# A helical minibinder against a bacterial nucleotidyltransferase

The starting design is a 63-residue minibinder that lays two helices against a bacterial nucleotidyltransferase. All structures here are computed, and the effect of each change is inferred from the modelled interface rather than measured.

Target sequence: MEKVIQVLKELVSKKIIESYAIGGAVGVIFYTETINTKDVDIFVAPQMTKSGIVHLGSIYEYLKNAGFVMEGQYFIIGGIPVDFIAAYNELTLEALYNSIEKPYGKTKVKVLRPEYLLAIALQTGRPQDLKKVDLLRGEVDLDKTLLKDILKRYDLQKNWKKYVKE

Starting design: NRMTKAEIGEDFREAMRAAKREYKRRMRENRGGSEEERDRIERAFGRTKARIYARSLARLRAL

The predicted pose of the binder on its target:
């Protein structure tokens, strides 16, 4: 994990990405400690340049040139499968820009807030994503005002009612 | 609007700089204010950055 953090910081310093944050199942681990995943989802906002947006291909090219190996859709970094996810809509961009720093050893890493992890999981709506919703609701002291605002602004209130029993 | 890729990039950077100036101004004005108000200013800044990026991305996709 420390190697992953080093790579992320280098991608920012080299201006390949504007920002990053850990999401997905590993993002949930930062809040709940009850998880069984092997890969890391990294949300990125690729750099905006004069000639357009830096493509995910540029991230992959950088990593290949640095000697990292791609296996399927993942890059293996410090023995960890890493999936880079370009922020694809305003919800994921807001989640990214409102991410928080969490300690990890002697360093810090940016992680999506639990309210945004929940909202993204609801938007995706697959069974494994909905398990994250249940875990976050049961084990994290969510900011209910923030969560309600996010669900309203991104039209997820029906998803909430449909998938959340209580 | 019929912006070039270069103009979209410049608009993005200028909008981001302006958003940061406004964020800094609000934080200075809230010196000694509540932690809740500081959190609200932080979240508003994040929403503004998300909107700026999404707008620029949409403009690029429309070319």
């Amino acid at each position: 994990m420390e190697k992953v953090i080093q790579v992320l910081k280098e991608l920012v310093s080299k201006k390949i990405i504007e920002s990053y944050a850990i999401g997905g199942a590993v993002g949930v681990i930062f809040y709940t400690e009850t998880i069984n995943t092997k890969d890391v989802d990294i949300f990125v906002a690729p750099q905006m340049t004069k000639s357009g947006i830096v493509h995910l291909g540029s991230i992959y090219e950088y990593l290949k040139n640095a000697g990292f190996v791609m296996e399927g859709q993942y890059f293996i970094i410090g023995g960890i499968p890493v999936d880079f996810i370009a922020a694809y809509n305003e919800l994921t961009l807001e989640a990214l820009y409102n991410s928080i720093e969490k300690p990890y050893g002697k360093t810090k890493v940016k992680v999506l807030r639990p309210e945004y992890l929940l909202a993204i999981a609801l938007q995706t709506g697959r069974p494994q994503d909905l398990k994250k919703v249940d875990l976050l609701r049961g084990e994290v002291d969510l900011d209910k005002t923030l969560l309600k605002d996010i669900l309203k602004r991104y039209d997820l209130q029906k998803n909430w009612k449909k998938y959340v029993k209580e | 609007n019929r912006m070039t890729k270069a103009e979209i990039g410049e608009d993005f950077r200028e909008a981001m700089r302006a958003a940061k100036r406004e964020y800094k101004r609000r934080m200075r004005e809230n010196r000694g204010g509540s932690e809740e108000e500081r959190d609200r200013i932080e979240r508003a800044f994040g929403r503004t950055k998300a909107r700026i990026y999404a707008r620029s991305l949409a403009r690029l996709r429309a070319l």

The binder's first helix lies along a target loop that includes Met48, Lys50 and Ser51. Its second helix reaches the same loop and crosses the target helix bearing Leu93, Glu94 and Tyr97. Each mutant is made from, and compared with, the best design so far, called the template.

## The second helix and the target loop

What does L57F, late in the second helix, do to binding?

Prediction: It diminishes binding greatly. Leu57 only grazes target Met48 and Ile53, whereas the ring packs against target Ile53 and Tyr88. Binder Ala54 gains target Glu90, but binder Tyr53 loses target Ala45 and binder Ser56 loses target Met48. The larger side chain may nudge the helix out of position.

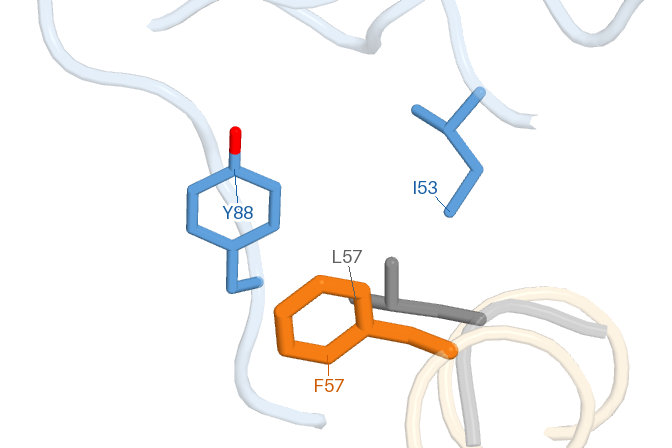
L57F beside target Ile53 and Tyr88, with the old side chain gray, the new one orange and target residues blue. In every panel, a dashed line is a polar contact in that particular model; some don't hold up in repeat predictions, and the text doesn't count them.

How does Y53M, one turn earlier, fare?

Prediction: It binds more tightly and becomes the template. Methionine keeps the tyrosine's packing on target Pro46, Met48 and Leu93, while giving up target Ala45 and Ile53 and a hydrogen bond to the Pro46 backbone. Binder Arg47, Ala54 and Leu57 gain packing on target Arg153, Glu90 and Pro46 respectively, though binder Lys5 and Leu60 loosen their hold on the loop. A flexible, nonpolar side chain may let the helix settle better.

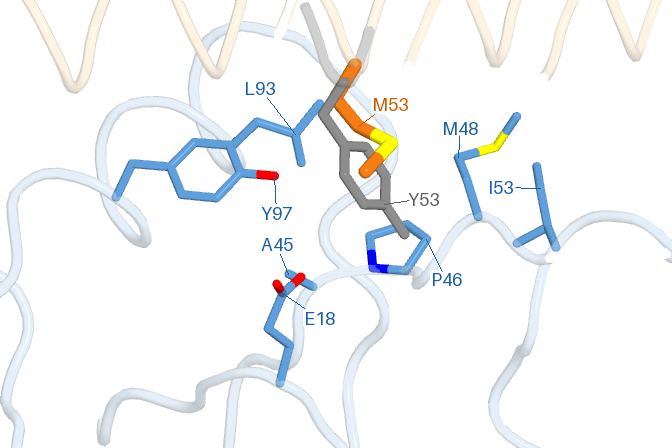
Y53M among target Pro46, Met48, Ile53 and Leu93.

## Both helices across the central patch

What happens when G9D and F12P in the first helix accompany A50Y and M53L in the second?

Prediction: Binding is far weaker. The mutant has no reliable pose, so its contacts cannot be read. Proline may disrupt the helix where Phe12 met target Met48, and tyrosine may not fit where Ala50 met target Leu93, Glu94 and Tyr97.

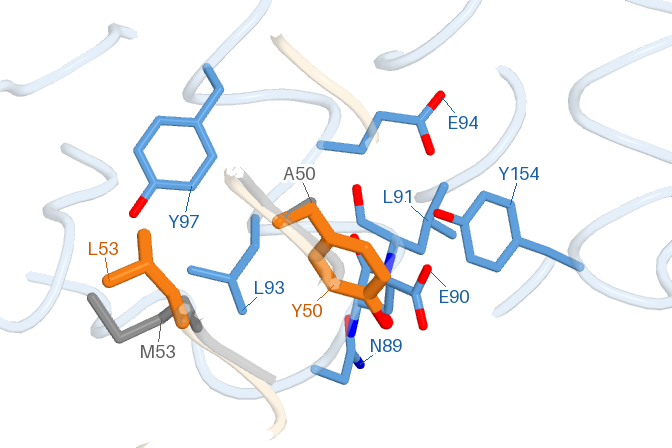
A50Y and M53L laid onto the template's pose, near target Leu93, Glu94 and Tyr97.

How do G9Q, R13Q, M53Y and A54L compare with the template?

Prediction: Binding is about the same. Gln9 packs along target Met48 to Lys50, while Gln13 stays peripheral. Tyr53 recovers its backbone hydrogen bond, and Leu54 touches target Leu93 as well as Glu90. Binder Leu57, however, loses target Pro46 and Ile53, so gains and losses may cancel.

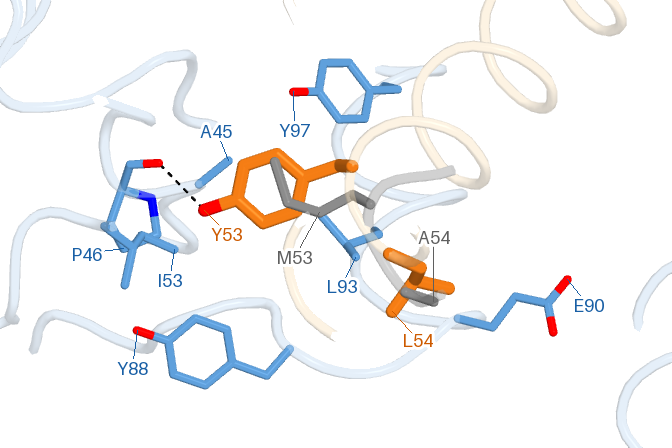
M53Y and A54L with target Pro46, Glu90, Leu93 and Tyr97.

What is the effect of K49N in the second helix?

Prediction: It is strongly unfavorable. Both residues touch target Tyr97, and binder Leu57 loses target Pro46, which seems too little to explain the drop. Lysine's long hydrocarbon stem may cover the ring better, and asparagine is also a poorer helix former.

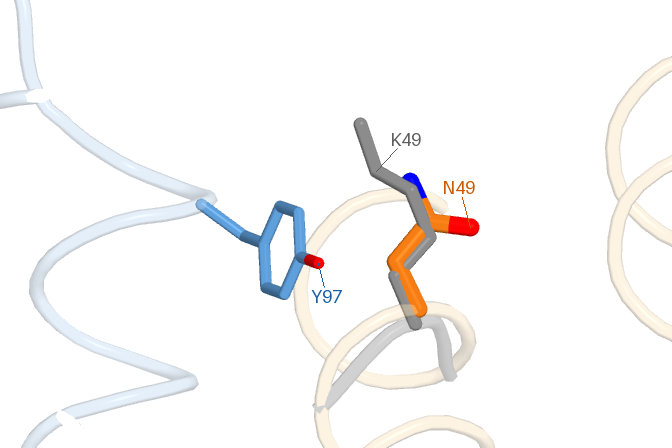
K49N next to target Tyr97.

And I8L in the first helix together with A50G in the second?

Prediction: The pair diminishes binding sharply. Ile8 only brushes target Met48, and Leu8 has no lasting contact. Removing the Ala50 methyl group leaves little packing on target Leu93, Glu94 and Tyr97, and glycine tends to loosen helices. A50G is the likelier cause, though it is not tested alone.

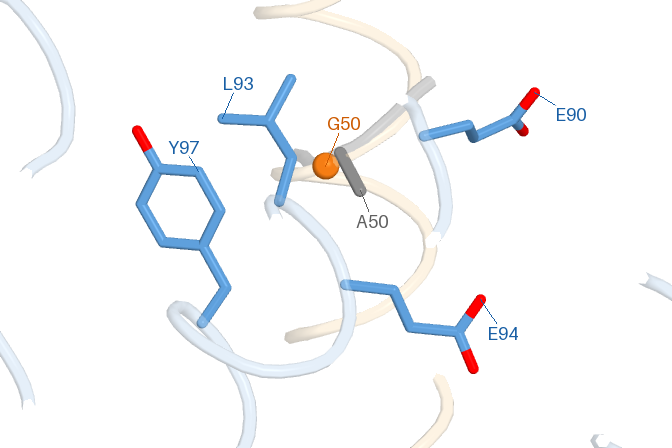
A50G facing target Leu93, Glu94 and Tyr97.

## Along the second helix

What follows from combining G46P, K49F, A54V and R61Y?

Prediction: The mutant binds far more weakly and finds no dependable pose. In the template, Lys49 and Ala54 rest on target Tyr97 and Glu90, while Gly46 and Arg61 are marginal. A mid-helix proline is a plausible culprit, but the changes cannot be separated.

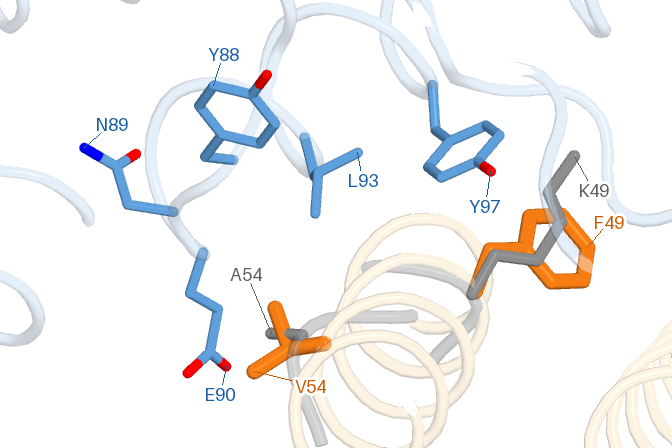
A54V and K49F near target Glu90, Leu93 and Tyr97.

How does the set K5S, G46L, M53F and L57Y perform?

Prediction: It is highly unfavorable, with no trustworthy placement on the target. Lys5 and Gly46 make only glancing contacts, but Met53 and Leu57 both pack on target Pro46. Rings at these two positions may crowd the patch, consistent with L57F.

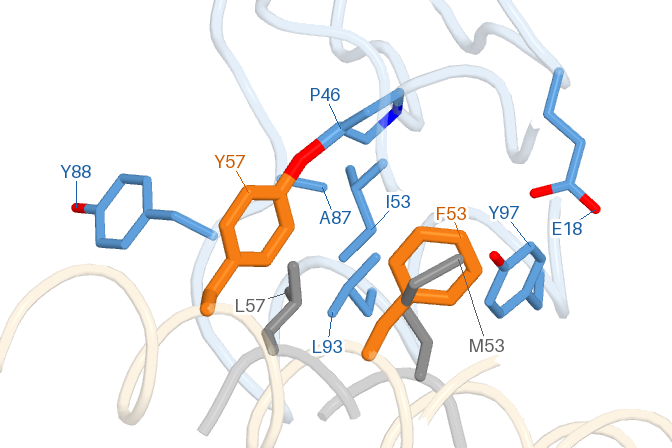
L57Y and M53F near target Pro46, Ile53, Tyr88 and Leu93.

What about G46H, R51H, M53P and A54R?

Prediction: Binding falls steeply, and the pose is uncertain. Gly46 and Arg51 lie at the margins. Proline would remove Met53's reach into the nonpolar patch and could kink the helix, while arginine adds bulk where Ala54 meets target Glu90. No single change can be blamed.

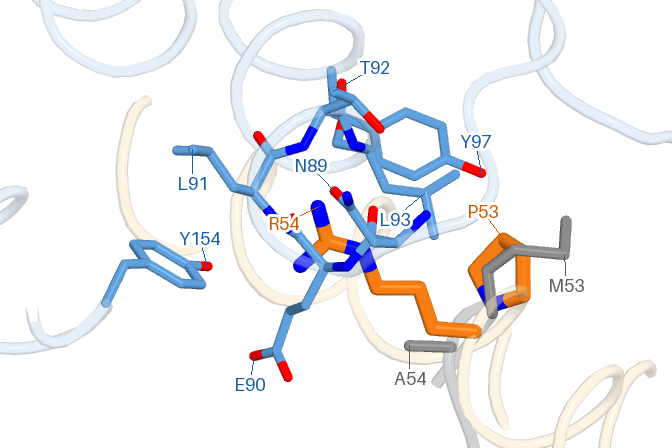
M53P and A54R laid onto the template's pose, near target Glu90 and Leu93.

## Around target Met48

What do F12Y in the first helix and S56A in the second do together?

Prediction: They boost binding, and this mutant becomes the template. Tyr12 packs on target Met48 as phenylalanine did, Ala56 grazes it as serine did, and binder Met53 loses it. These contacts do not explain the gain. Alanine may stabilize the helix, and the tyrosine hydroxyl may suit a partly exposed site.

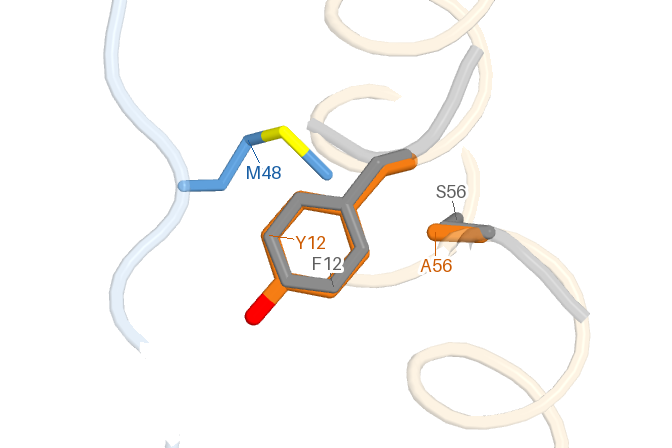
F12Y and S56A beside target Met48.

What does G9K in the first helix do alone?

Prediction: It diminishes binding. Gly9 scarcely reaches target Met48, whereas lysine packs on it and hydrogen-bonds to the backbone of target Lys50. Binder Leu57 also gains target Tyr88. The loss is not evident from these contacts, though added positive charge near Lys50 could carry a cost.

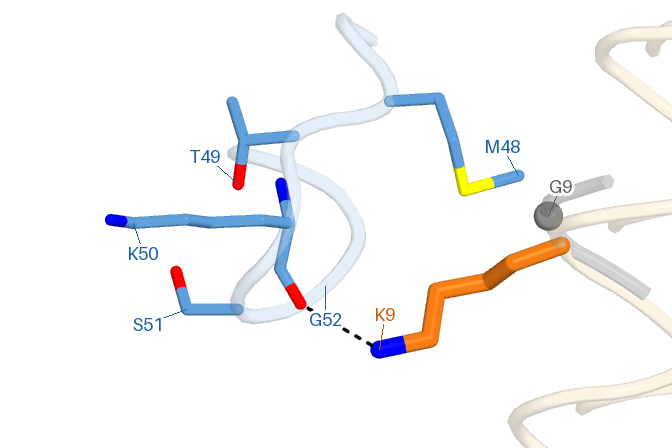
G9K along the target loop from Met48 to Gly52.

## The flanks of the second helix

How does the charge reversal E42R affect binding?

Prediction: It makes little difference. Either side chain merely skims target Asn98, suggesting an exposed, tolerant position. Binder Asp39 gains a salt bridge to target Arg113 and binder Arg43 meets target Asn98, without net benefit.

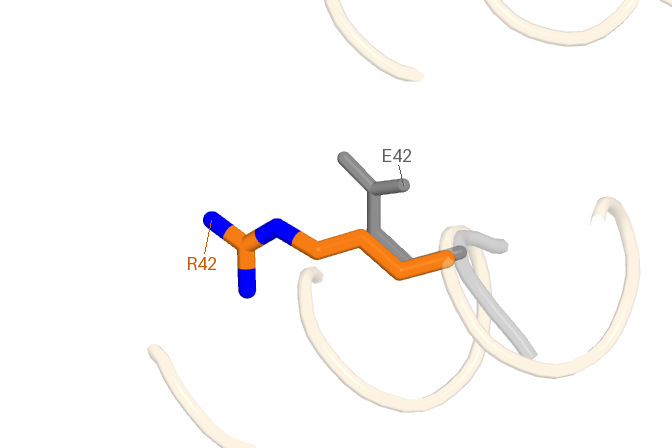
E42R, with no target residue close enough to be drawn.

What comes of shortening a side chain with I52V?

Prediction: Binding is essentially unchanged. Neither residue holds a contact with the target, so the missing carbon probably matters little. The salt bridge between binder Asp39 and target Arg113 appears again, to no evident effect.

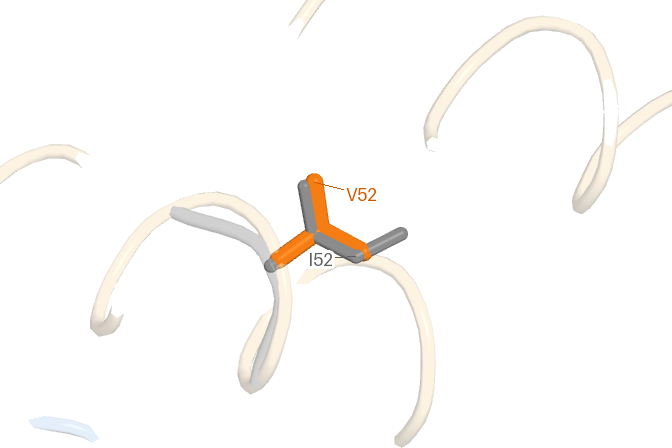
I52V, with no target residue near enough to show.

What results from the conservative changes K5R, R47K, R51K and M53L?

Prediction: The mutant binds more weakly. Arg5 drifts from target Ser51, and Lys51 stays marginal. Lys47 keeps the arginine's packing and adds a salt bridge to target Asp149. However, Leu53 holds target Leu93 without Pro46, and binder Ala50 loses target Tyr97. Thinner central packing may outweigh the new charge pair.

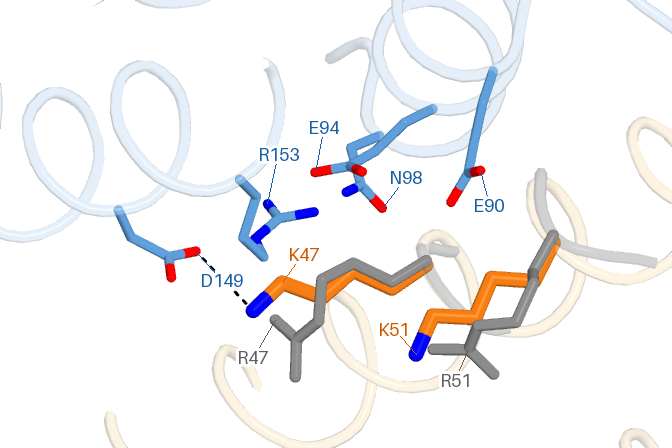
R47K and R51K near target Glu90, Glu94, Asp149 and Arg153.

## The loop and the charged rim

What happens when G9K is joined by R13E, M16R and A54V?

Prediction: The combination is favorable and becomes the template. Lys9 packs along target Met48, Thr49 and Lys50. Arg16 forms a salt bridge with target Glu18, where methionine had no stable contact. Glu13 loses the arginine's light touch on target Met48, and Val54 keeps the packing on target Glu90. Binder Lys5 and Ala6 engage the loop, while binder Ala50 loses target Tyr97 and binder Leu60 loses target Ile53.

Since G9K alone is predicted to diminish binding, its companions matter here. Glu13, about a turn from both Lys9 and Arg16, may balance their charges, but no mutant isolates that effect.

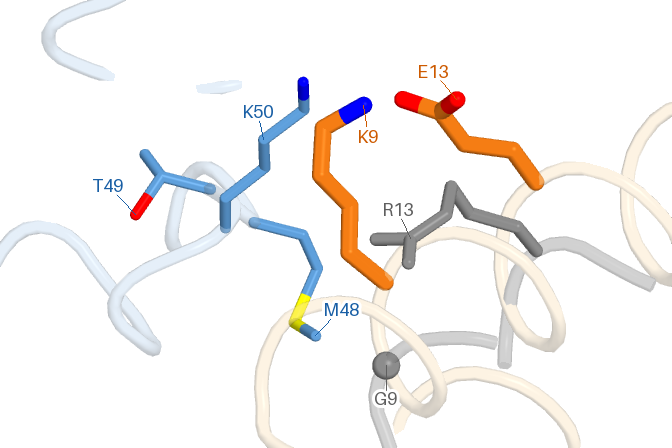
G9K and R13E beside target Met48, Thr49 and Lys50.

How do K9R and R43V fare as a pair?

Prediction: Binding stays about level. Val43 keeps the packing on target Leu146, removes a like-charge approach to target Arg113 and makes a backbone hydrogen bond to target Asn98. Arg9 retains only target Lys50, and binder Lys5 and Ala6 let go of the loop. The effects may offset each other.

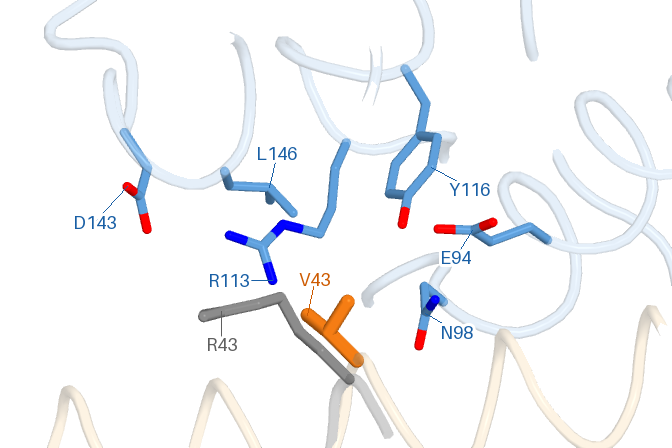
R43V near target Asn98, Arg113 and Leu146.

What does K5P do near the start of the first helix?

Prediction: It is roughly neutral. Proline packs on target Ser51 as lysine does. A helix's first turn needs no backbone hydrogen bond from this residue's amide, which probably explains the tolerance.

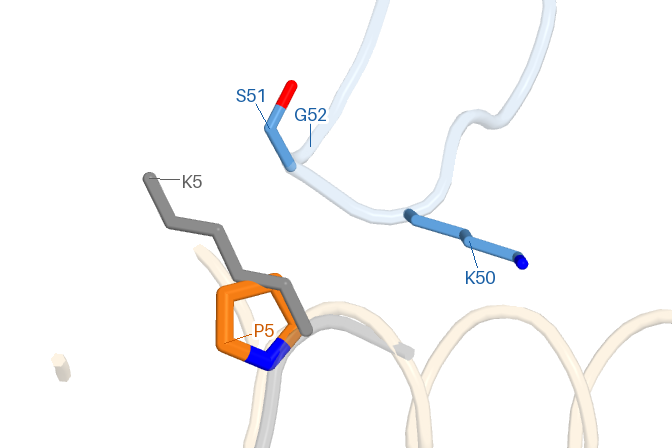
K5P beside target Lys50, Ser51 and Gly52.

What is the result of A50R in the second helix?

Prediction: It diminishes binding. Arginine keeps alanine's packing on target Leu93 and Glu94 and forms salt bridges with target Glu90 and Glu94. It also approaches the like-charged target Arg153, while binder Val54 loses target Glu90 and binder Leu57 loses target Tyr88. The site appears to suit a small side chain better.

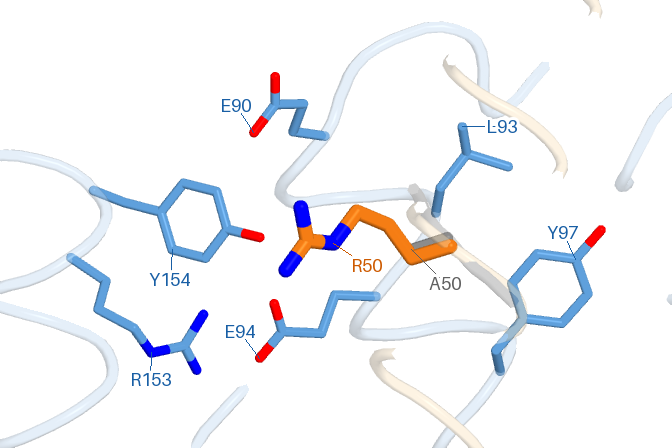
A50R among target Glu90, Leu93, Glu94 and Arg153.

## What the target wants from a binder

The best design carries G9K, F12Y, R13E, M16R, Y53M, A54V and S56A. It has a confidently modelled interface and is predicted to bind far more tightly than the start.

Final design: NRMTKAEIKEDYEEARRAAKREYKRRMRENRGGSEEERDRIERAFGRTKARIMVRALARLRAL

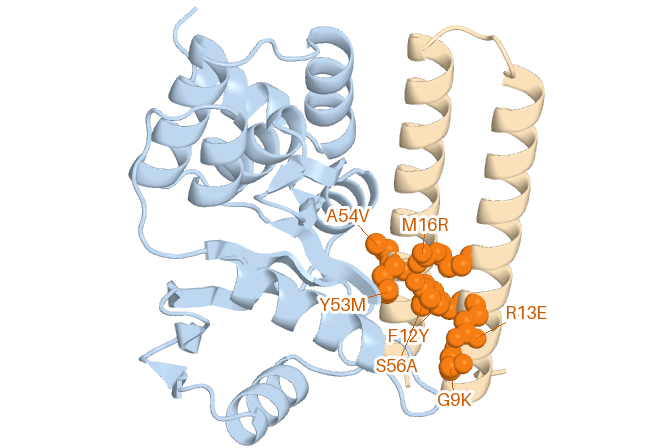
The final complex, with the target pale blue, the binder pale orange and side chains that differ from the start as orange spheres.

The predictions favor a closely fitted second helix, with Lys49 on target Tyr97, a small Ala50 against target Leu93 and Glu94, and a flexible Met53 on target Pro46 and Leu93. Leucine is preferred to phenylalanine at binder position 57, beside target Ile53 and Tyr88.

On the first helix, they favor Tyr12, which packs on target Met48 and, in the final model, hydrogen-bonds to target Glu18. Lys9 along the loop and Arg16 opposite target Glu18 are supported only as part of a set with Glu13 and Val54. Binder positions 5, 42 and 52 tolerate the single changes tried.

The predictions argue against asparagine at binder position 49, arginine at 50 and a ring at 57. Less directly, they disfavor glycine or tyrosine at 50 and proline within a helix. Extra salt bridges bring no predicted gain in the mutants where they accompany looser packing along the second helix.